The starting design is a nanobody of 116 residues, modelled against a SnoaL-like domain protein from Marinomonas. Its CDR2 and two framework side chains lie along a helical stretch of the target, while its CDR3 touches the same stretch and reaches across to a strand near the target's C-terminus. All structures and outcomes here are computed, not measured: each change is assessed by predicting the complex and scoring its interface.

Target sequence: MNILALSDDEIRDLAEQIWGDMVKGANSKDWALYSKYMLPESADEQARAAVEHQWQYSKMFTSLTEEREFLSVLRQGDHVVVLWKQWSSKVEGDFLVMLYLKSIADEVKVIGSWIR

Starting nanobody: EVQLVESGGGLVQAGGSLRLFCAASGFTISDDTMAWLRQAPGKRREWVALIDSDGNTSYADSVKDRFTISRDNAKNTVSLQMNSLKPEDTAIYFCARMDGPKFALWGQGTQVTVSS

The predicted pose of the binder on its target:
């Protein structure tokens, strides 16, 4: 399956499942669940250290709500970026989620994520 | 052009100290998590230290209490103070910007050699 050939709605459906599991992983500080869909080289020692640092110091990143607002799908070369407005149960404000997805050997993988 | 340029490496005797600097250009580091990594001959690149935008730090166990990462947002620089150096600290040291899409930017590195 080539994610670049999917419609925005189809991409959104896949991304909602992936990000949903990542939210659960972050809220429970569970690296295995958070990294479930990551390409292995995107889940290396450096990536894990950065994520676990955020879990230690960021109330926002470990208290993400299940509610979120889908914003857009961006097609950027060989991957897509899915955007949401995300909220936290402990920190006021709107947070932008960027989830980077790519098809590798007909599987959709996370190659990056960012929330700010 | 977005760049990170490392400096301050050199030859030092075991037990000595050295301070590395990383200068960023083409972007402002103030909102970013910055890191130091190193790669010794024949080994995989390993994470050393990171500092988030709020100044919170994390360290690899092998350097904890000997190395200190700091940032100077006004000078757009990150530094690594290395004390009580050991021969096993010999490596090329890289500065990196942590980015949500895993597209960490890093420079060419600076060589640190610790002699016994």
């Amino acid at each position: 399956m080539n994610i670049l050939a999917l419609s925005d709605d189809e991409i959104r459906d896949l991304a909602e499942q992936i990000w949903g599991d990542m939210v659960k992983g972050a809220n429970s500080k569970d690296w295995a669940l958070y990294s479930k869909y990551m390409l292995p080289e995107s889940a290396d020692e450096q990536a894990r250290a950065a994520v676990e640092h955020q879990w230690q110091y960021s109330k926002m990143f470990t208290s993400l709500t299940e509610e979120r607002e889908f914003l857009s799908v961006l097609r950027q070369g060989d991957h897509v970026v899915v955007l949401w407005k995300q909220w936290s149960s402990k920190v006021e404000g709107d947070f932008l989620v960027m989830l980077y997805l790519k098809s590798i050997a007909d599987e959709v993988k996370v190659i990056g994520s960012w929330i700010r | 052009e977005v760049q990170l340029v490392e400096s301050g490496g050199g030859l030092v005797q075991a037990g000595g100290s050295l301070r590395l600097f990383c200068a960023a250009s083409g972007f402002t580091i103030s909102d970013d998590t910055m890191a130091w990594l190193r790669q010794a001959p024949g080994k995989r690149r390993e994470w050393v230290a990171l500092i988030d935008s709020d100044g919170n730090t994390s360290y690899a166990d092998s350097v904890k209490d000997r190395f200190t990462i700091s940032r100077d947002n006004a000078k757009n620089t990150v530094s690594l103070q290395m004390n009580s150096l050991k021969p096993e600290d010999t490596a090329i040291y890289f500065c990196a910007r942590m980015d949500g899409p895993k597209f960490a930017l890093w420079g060419q590195g600076t060589q640190v050699t610790v002699s016994s």

Residues are numbered sequentially along each chain, with no antibody numbering scheme. In CDR2, D52 and S58 both hydrogen-bond to target H53, L50 rests against target A49 and H53, and N56 lies against target Y57. Framework residues L37 and W47 meet target Q46 and A49, respectively. In CDR3, M98 touches target Q46 and A50, P101 touches target Y100, and K102 lies along target I111 and G112.

The first variant, S58R, replaces a serine that sits against target H53 and hydrogen-bonds to it. Predicted binding is greatly reduced, and the nanobody can no longer be placed with confidence. Arginine is probably too long for a site where a small hydroxyl already reaches the histidine ring.

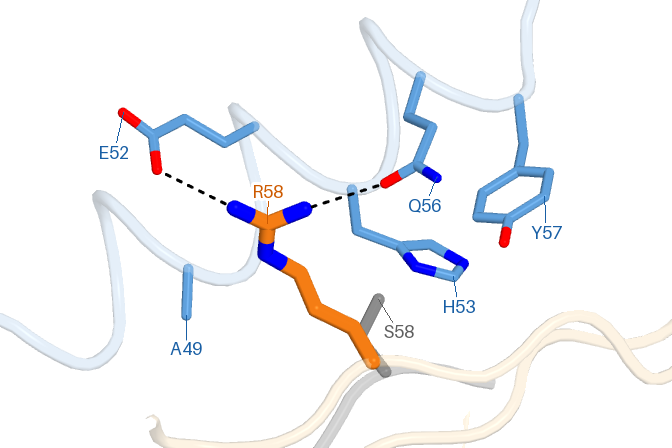
S58R is shown with the old side chain in gray, the new one in orange, and target A49, E52, H53, Q56 and Y57 in blue. Only one of the repeated predictions is pictured each time, with dashes for its possible hydrogen bonds; the text counts only contacts that most of the models share.

N56Y and A104E are made together, changing the asparagine beside target Y57 and an alanine that only grazes target Q46. The variant is a far poorer predicted binder and has no reliable pose. Either the added bulk or the added charge could be responsible.

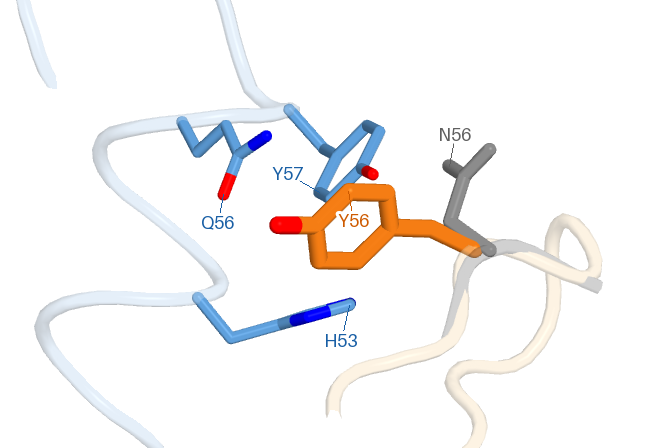
N56Y is shown near target H53, Q56 and Y57, with the variant laid onto the earlier design's pose.

F103Y adds a hydroxyl to a CDR3 phenylalanine that has no consistent contact with the target. Predicted binding is essentially unchanged. The tyrosine finds no steady partner either, which probably explains why the hydroxyl matters so little in this setting.

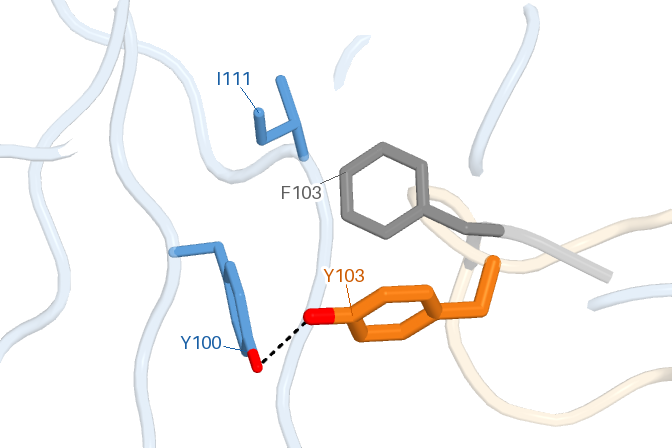
F103Y is shown with target Y100 and I111.

T57V exchanges a hydroxyl for a methyl group in a CDR2 residue that brushes target H53 and Y57. The variant is about level by the score, so the starting design remains the running best. The valine makes a backbone hydrogen bond with target Y57, and binder F103 now touches target Q46, but these contacts bring no evident benefit.

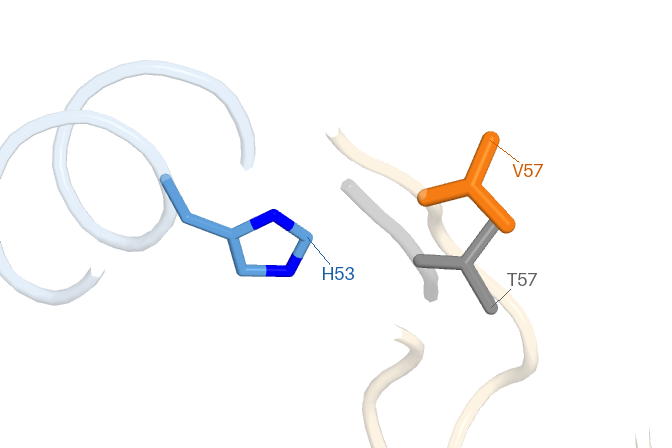
T57V is shown beside target H53.

P101W puts a large aromatic side chain in place of the CDR3 proline that touches target Y100. This is a better predicted binder, and it becomes the running best. The tryptophan lies against target M38, A47, V110, G112 and S113, bridging loop, helix and strand. Binder D99 gains contact with target W114 and binder F103 with target Q46, while binder L37 and M98 lose target Q46 and binder L50 loses target A49. Covering a largely nonpolar patch with the broad indole ring appears to outweigh those losses.

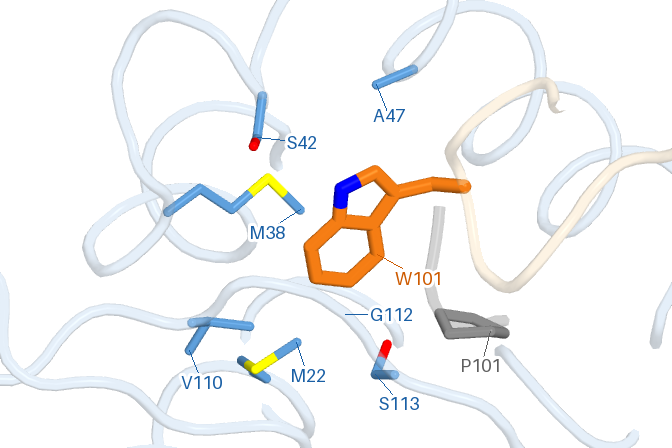
P101W is shown among target M22, M38, S42, A47, V110, G112 and S113, with the old binder laid onto the new pose.

With W101 in place, N56I makes the residue next to target Y57 branched and hydrophobic. The result is a large predicted loss, and the docking becomes uncertain. An aromatic neighbour might seem to invite a nonpolar side chain, but the asparagine's polar amide or its backbone preferences may matter more.

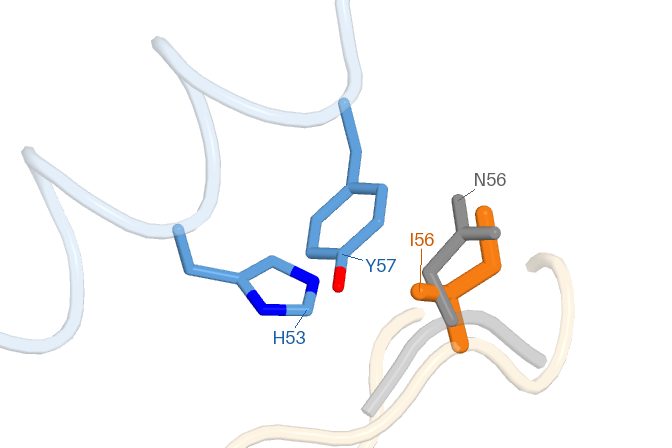
N56I is shown with target H53 and Y57.

N56Y, now made alone, offers target Y57 an aromatic ring in place of the amide that lies against it. The variant is far inferior by the score. No dependable pose emerges, so there is no evidence of ring stacking. This substitution could have been enough to cause the earlier loss with A104E, whose own effect remains unknown.

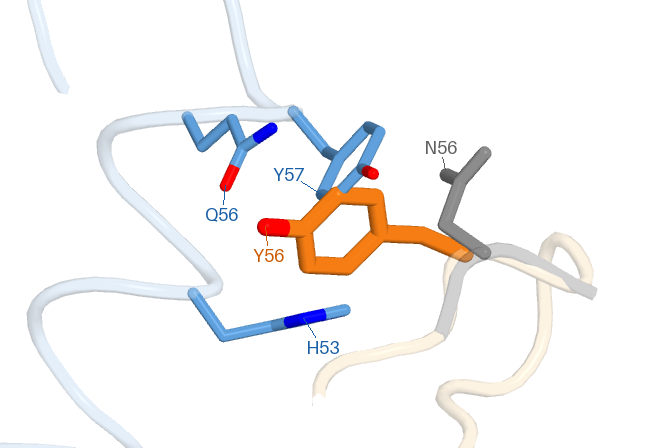
N56Y is shown with target H53, Q56 and Y57, the variant being superposed on the earlier design's pose.

The next variant pairs N56H with K102L. The asparagine touches target Y57, and in the running best the lysine donates a hydrogen bond to the backbone of target I111. Predicted binding is reduced. The complex is too uncertain for new contacts to be read, and this variant alone cannot separate the two substitutions.

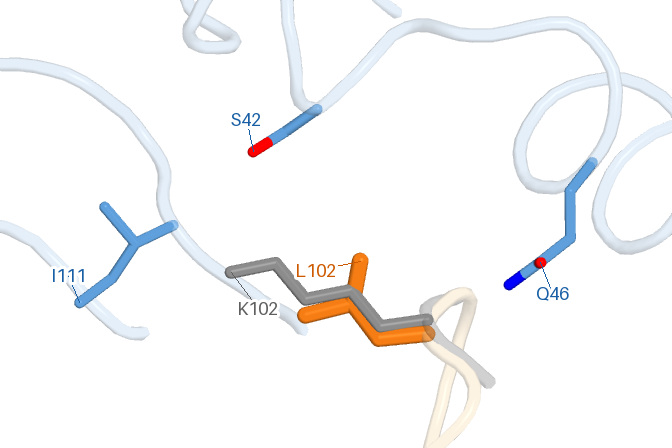
K102L is shown with target S42, Q46 and I111.

K102L is then combined with L50Y, giving up the same bond to target I111 and enlarging the leucine that rests on target H53. A far poorer predicted binder results, again without a trustworthy placement. Tyrosine may crowd the helix around target H53, although L50Y is not tested alone.

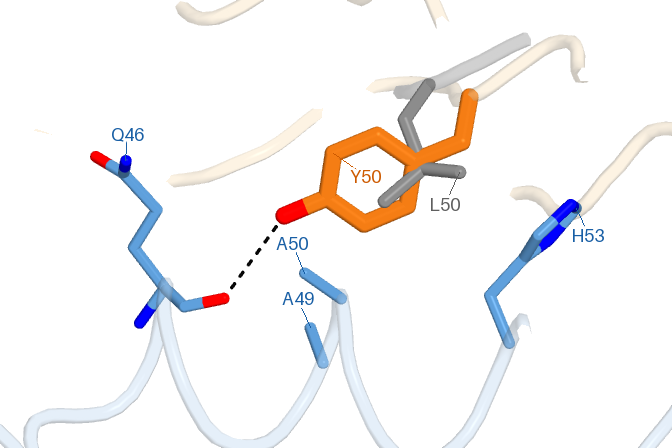
L50Y is shown with target Q46, A49, A50 and H53.

M98V and F103Y together shorten the methionine on target A50 and add a hydroxyl to the phenylalanine on target Q46. Predicted binding is greatly improved, and both substitutions join the running best. V98 only skims target A50, while Y103 lies against target Q46 and A50 and hydrogen-bonds to the backbone of that glutamine. Binder L50 regains target A49, and W101 adds contact with target I111 and trades its packing against target S113 for a hydrogen bond. Since F103Y was neutral in the starting design, its value may depend on room left by the valine or on the pose adopted with W101. Neither substitution can be given the credit alone.

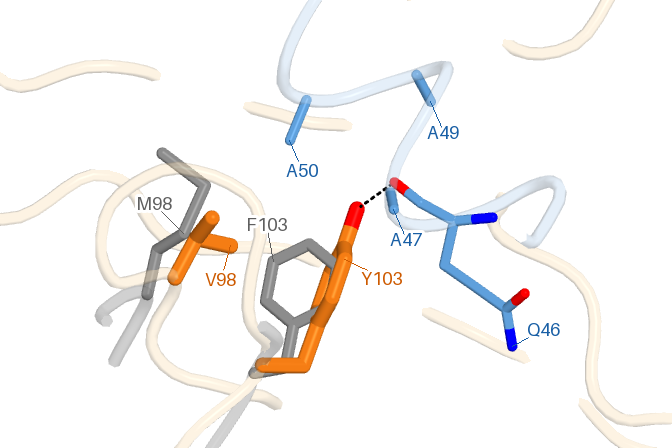
F103Y and M98V are shown with target Q46, A47, A49 and A50.

T57I and Y103I replace a threonine that makes a backbone hydrogen bond with target Y57 and the tyrosine that engages target Q46 and A50. Predicted binding stays about the same, and neither is kept. I57 preserves the backbone bond, which needs no particular side chain. I103 still touches target Q46 but loses the hydrogen bond and the contact with target A50, while W101 picks up target S42. The tyrosine's bond thus seems dispensable in this combination.

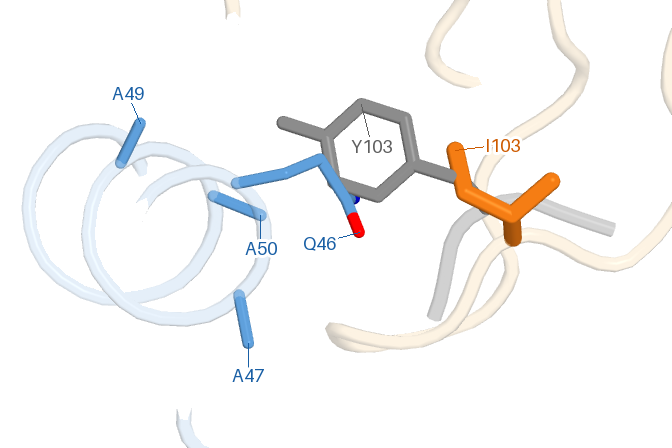
Y103I is shown with target Q46, A47, A49 and A50.

K102L is next made by itself, removing the amine that bonds to the backbone of target I111. The variant is superior by the score and becomes the running best. The leucine settles against target W114, and binder D99 forms a salt bridge with target R116. A medium-sized aliphatic group suits an indole surface, and removing the lysine's charge may free the aspartate to pair with the arginine. The two earlier losses involving K102L may therefore reflect its partners, though CDR3 has also changed since then.

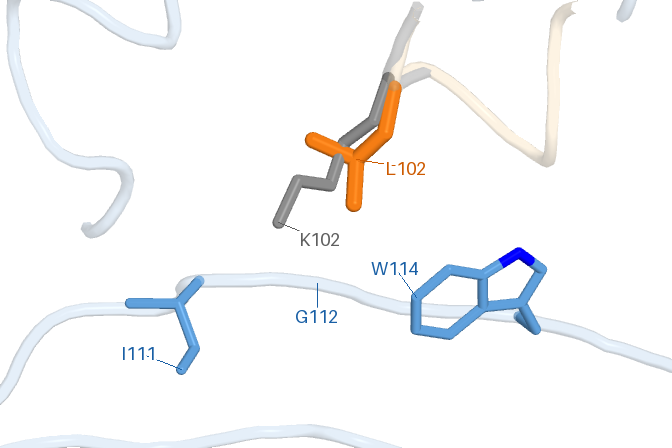
K102L is shown with target I111, G112 and W114.

D52E lengthens by one methylene the aspartate that touches and hydrogen-bonds to target H53. The predicted loss is large, and no pose is well supported. Because the charge is the same, the likely requirement is geometric: the carboxylate must sit at a particular distance from the CDR2 backbone to meet the histidine.

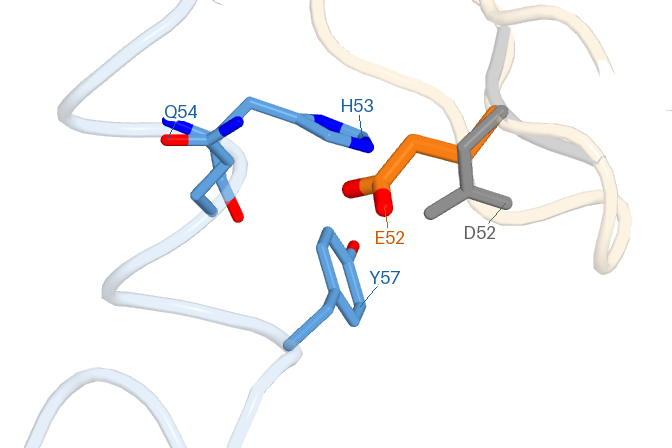
D52E is shown near target H53, Q54 and Y57, with the variant laid onto the earlier design's pose.

L102W puts an indole in place of the leucine that rests on target W114. Predicted binding is sharply reduced. The new tryptophan makes no lasting contact with the target, which suggests that the large, rigid ring cannot fit where leucine does.

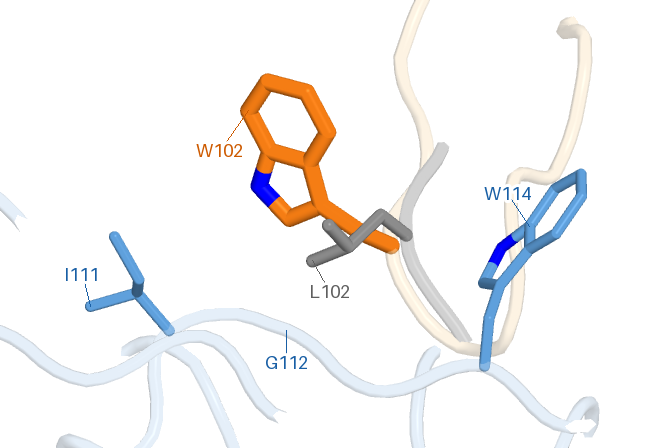
L102W is shown with target I111, G112 and W114.

L102D replaces the same leucine on target W114 with a charged side chain of similar shape. This variant is far inferior by the score. The aspartate finds no steady partner, and binder D99 loses its salt bridge to target R116. W101 also loses target I111 and goes back from hydrogen bonding to simple contact with target S113. A carboxylate probably prefers water to the indole face, and it may unsettle the loop by repelling D99.

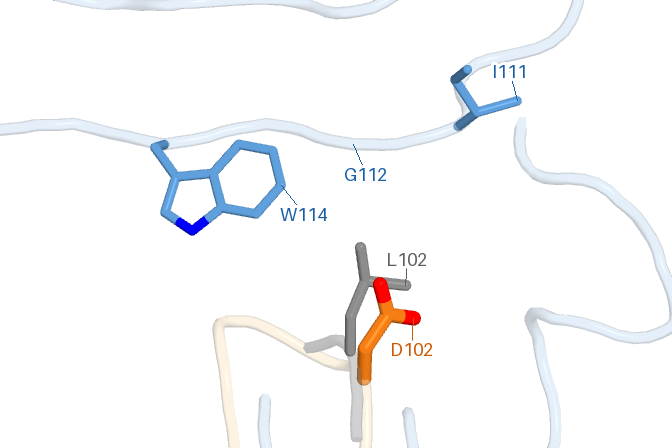
L102D is shown with target I111, G112 and W114.

Y103L removes the phenol that lies against target Q46 and bonds to its backbone. The variant is a poorer predicted binder. Leucine keeps the contact but cannot make the hydrogen bond. That may contribute, yet isoleucine also lacked the bond and was tolerated alongside T57I, so the contacts do not fully explain the difference.

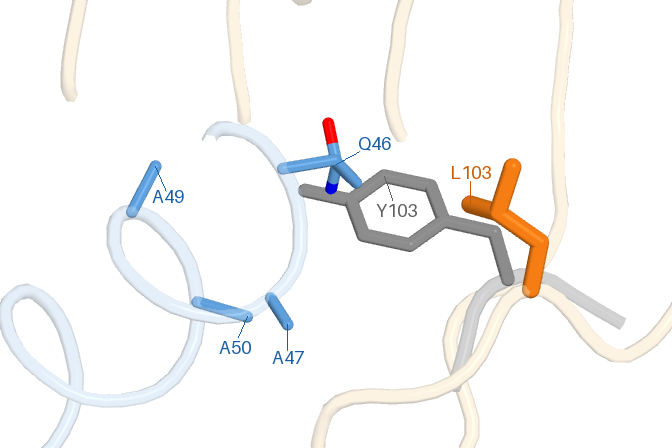
Y103L is shown with target Q46, A47, A49 and A50.

N56S shrinks the residue beside target Y57 while keeping it polar. Predicted binding is much reduced, and the nanobody's position becomes uncertain. With serine, isoleucine and tyrosine each unfavorable alone, neither polarity nor bulk seems sufficient, and the particular shape of asparagine may help organize CDR2.

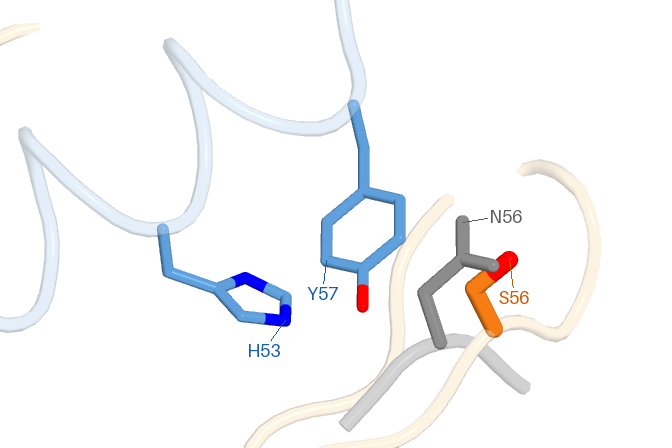
N56S is shown with target H53 and Y57.

N56D and Y103F turn the amide against target Y57 into a carboxylate and remove the hydroxyl bonded to the backbone of target Q46. Together they give a large predicted loss. D56 still touches target Y57 and F103 still touches target Q46, but the hydrogen bond is gone. W101 exchanges target V110 for target S42, and L102 leaves target W114. The new charge, the missing hydroxyl or both could be the cause.

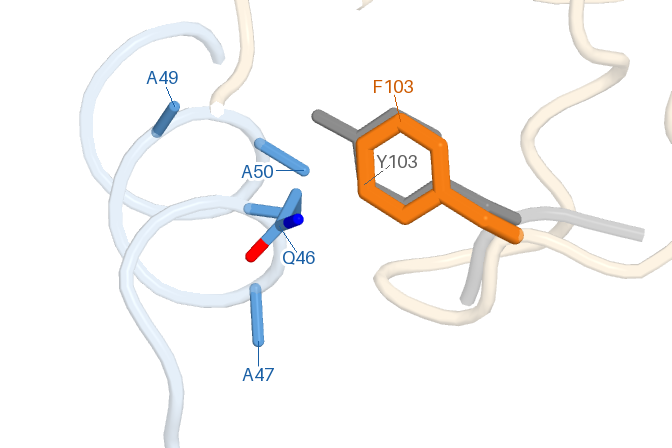
Y103F is shown with target Q46, A47, A49 and A50.

W101F reduces the size of the ring that contacts target M38, A47, V51, V110, I111 and G112 and hydrogen-bonds to target S113. The variant is a far poorer predicted binder. Phenylalanine occupies the same patch but misses target V51 and has no NH to offer target S113, and binder L102 loses target W114. Both the reach and the hydrogen-bond donor of the indole probably matter.

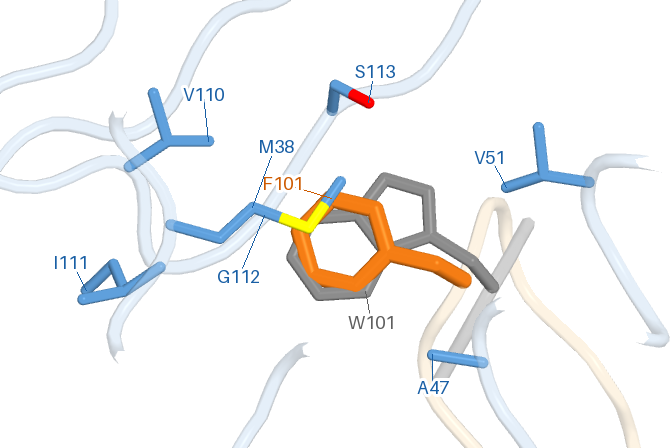
W101F is shown among target M38, A47, V51, V110, I111, G112 and S113.

The best design overall carries M98V, P101W, K102L and F103Y. It is a far better predicted binder than the starting design, and its interface is modelled with confidence.

Final nanobody: EVQLVESGGGLVQAGGSLRLFCAASGFTISDDTMAWLRQAPGKRREWVALIDSDGNTSYADSVKDRFTISRDNAKNTVSLQMNSLKPEDTAIYFCARVDGWLYALWGQGTQVTVSS

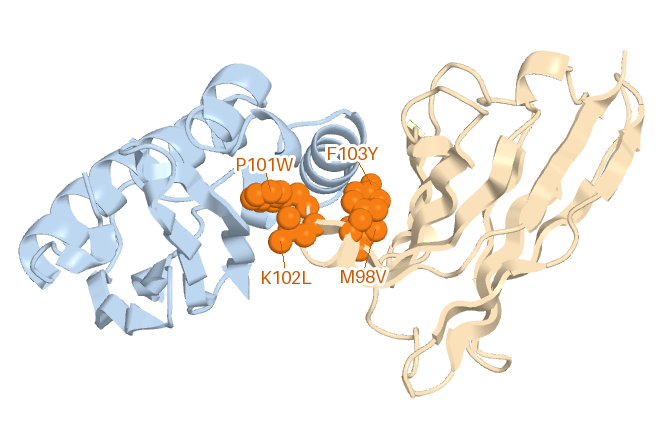
The whole final complex is shown with the target in pale blue, the binder in pale orange, and the side chains that differ from the start as orange spheres.

Against this target, the predictions favor a CDR3 that spans helix and strand. Binder position 101 calls for tryptophan, which covers the nonpolar patch around target M38, A47, V51 and V110 and bonds to target S113. Position 102 suits a moderate aliphatic side chain such as leucine against target W114, with binder D99 hydrogen-bonding to that tryptophan and pairing with target R116. Tyrosine at 103, accompanied by valine at 98, is favored against target Q46, although isoleucine is tolerated together with T57I.

Along the helix, the predictions favor keeping what the nanobody starts with: short polar D52 and S58 on target H53, L50 beside them, N56 against target Y57, and framework L37 and W47 over target Q46 and A49. Binder position 57, which bonds through its backbone, accepts other beta-branched residues. The changes to avoid are longer side chains around target H53, replacement of binder N56, a smaller ring at 101, and a bulky aromatic or acidic residue at 102.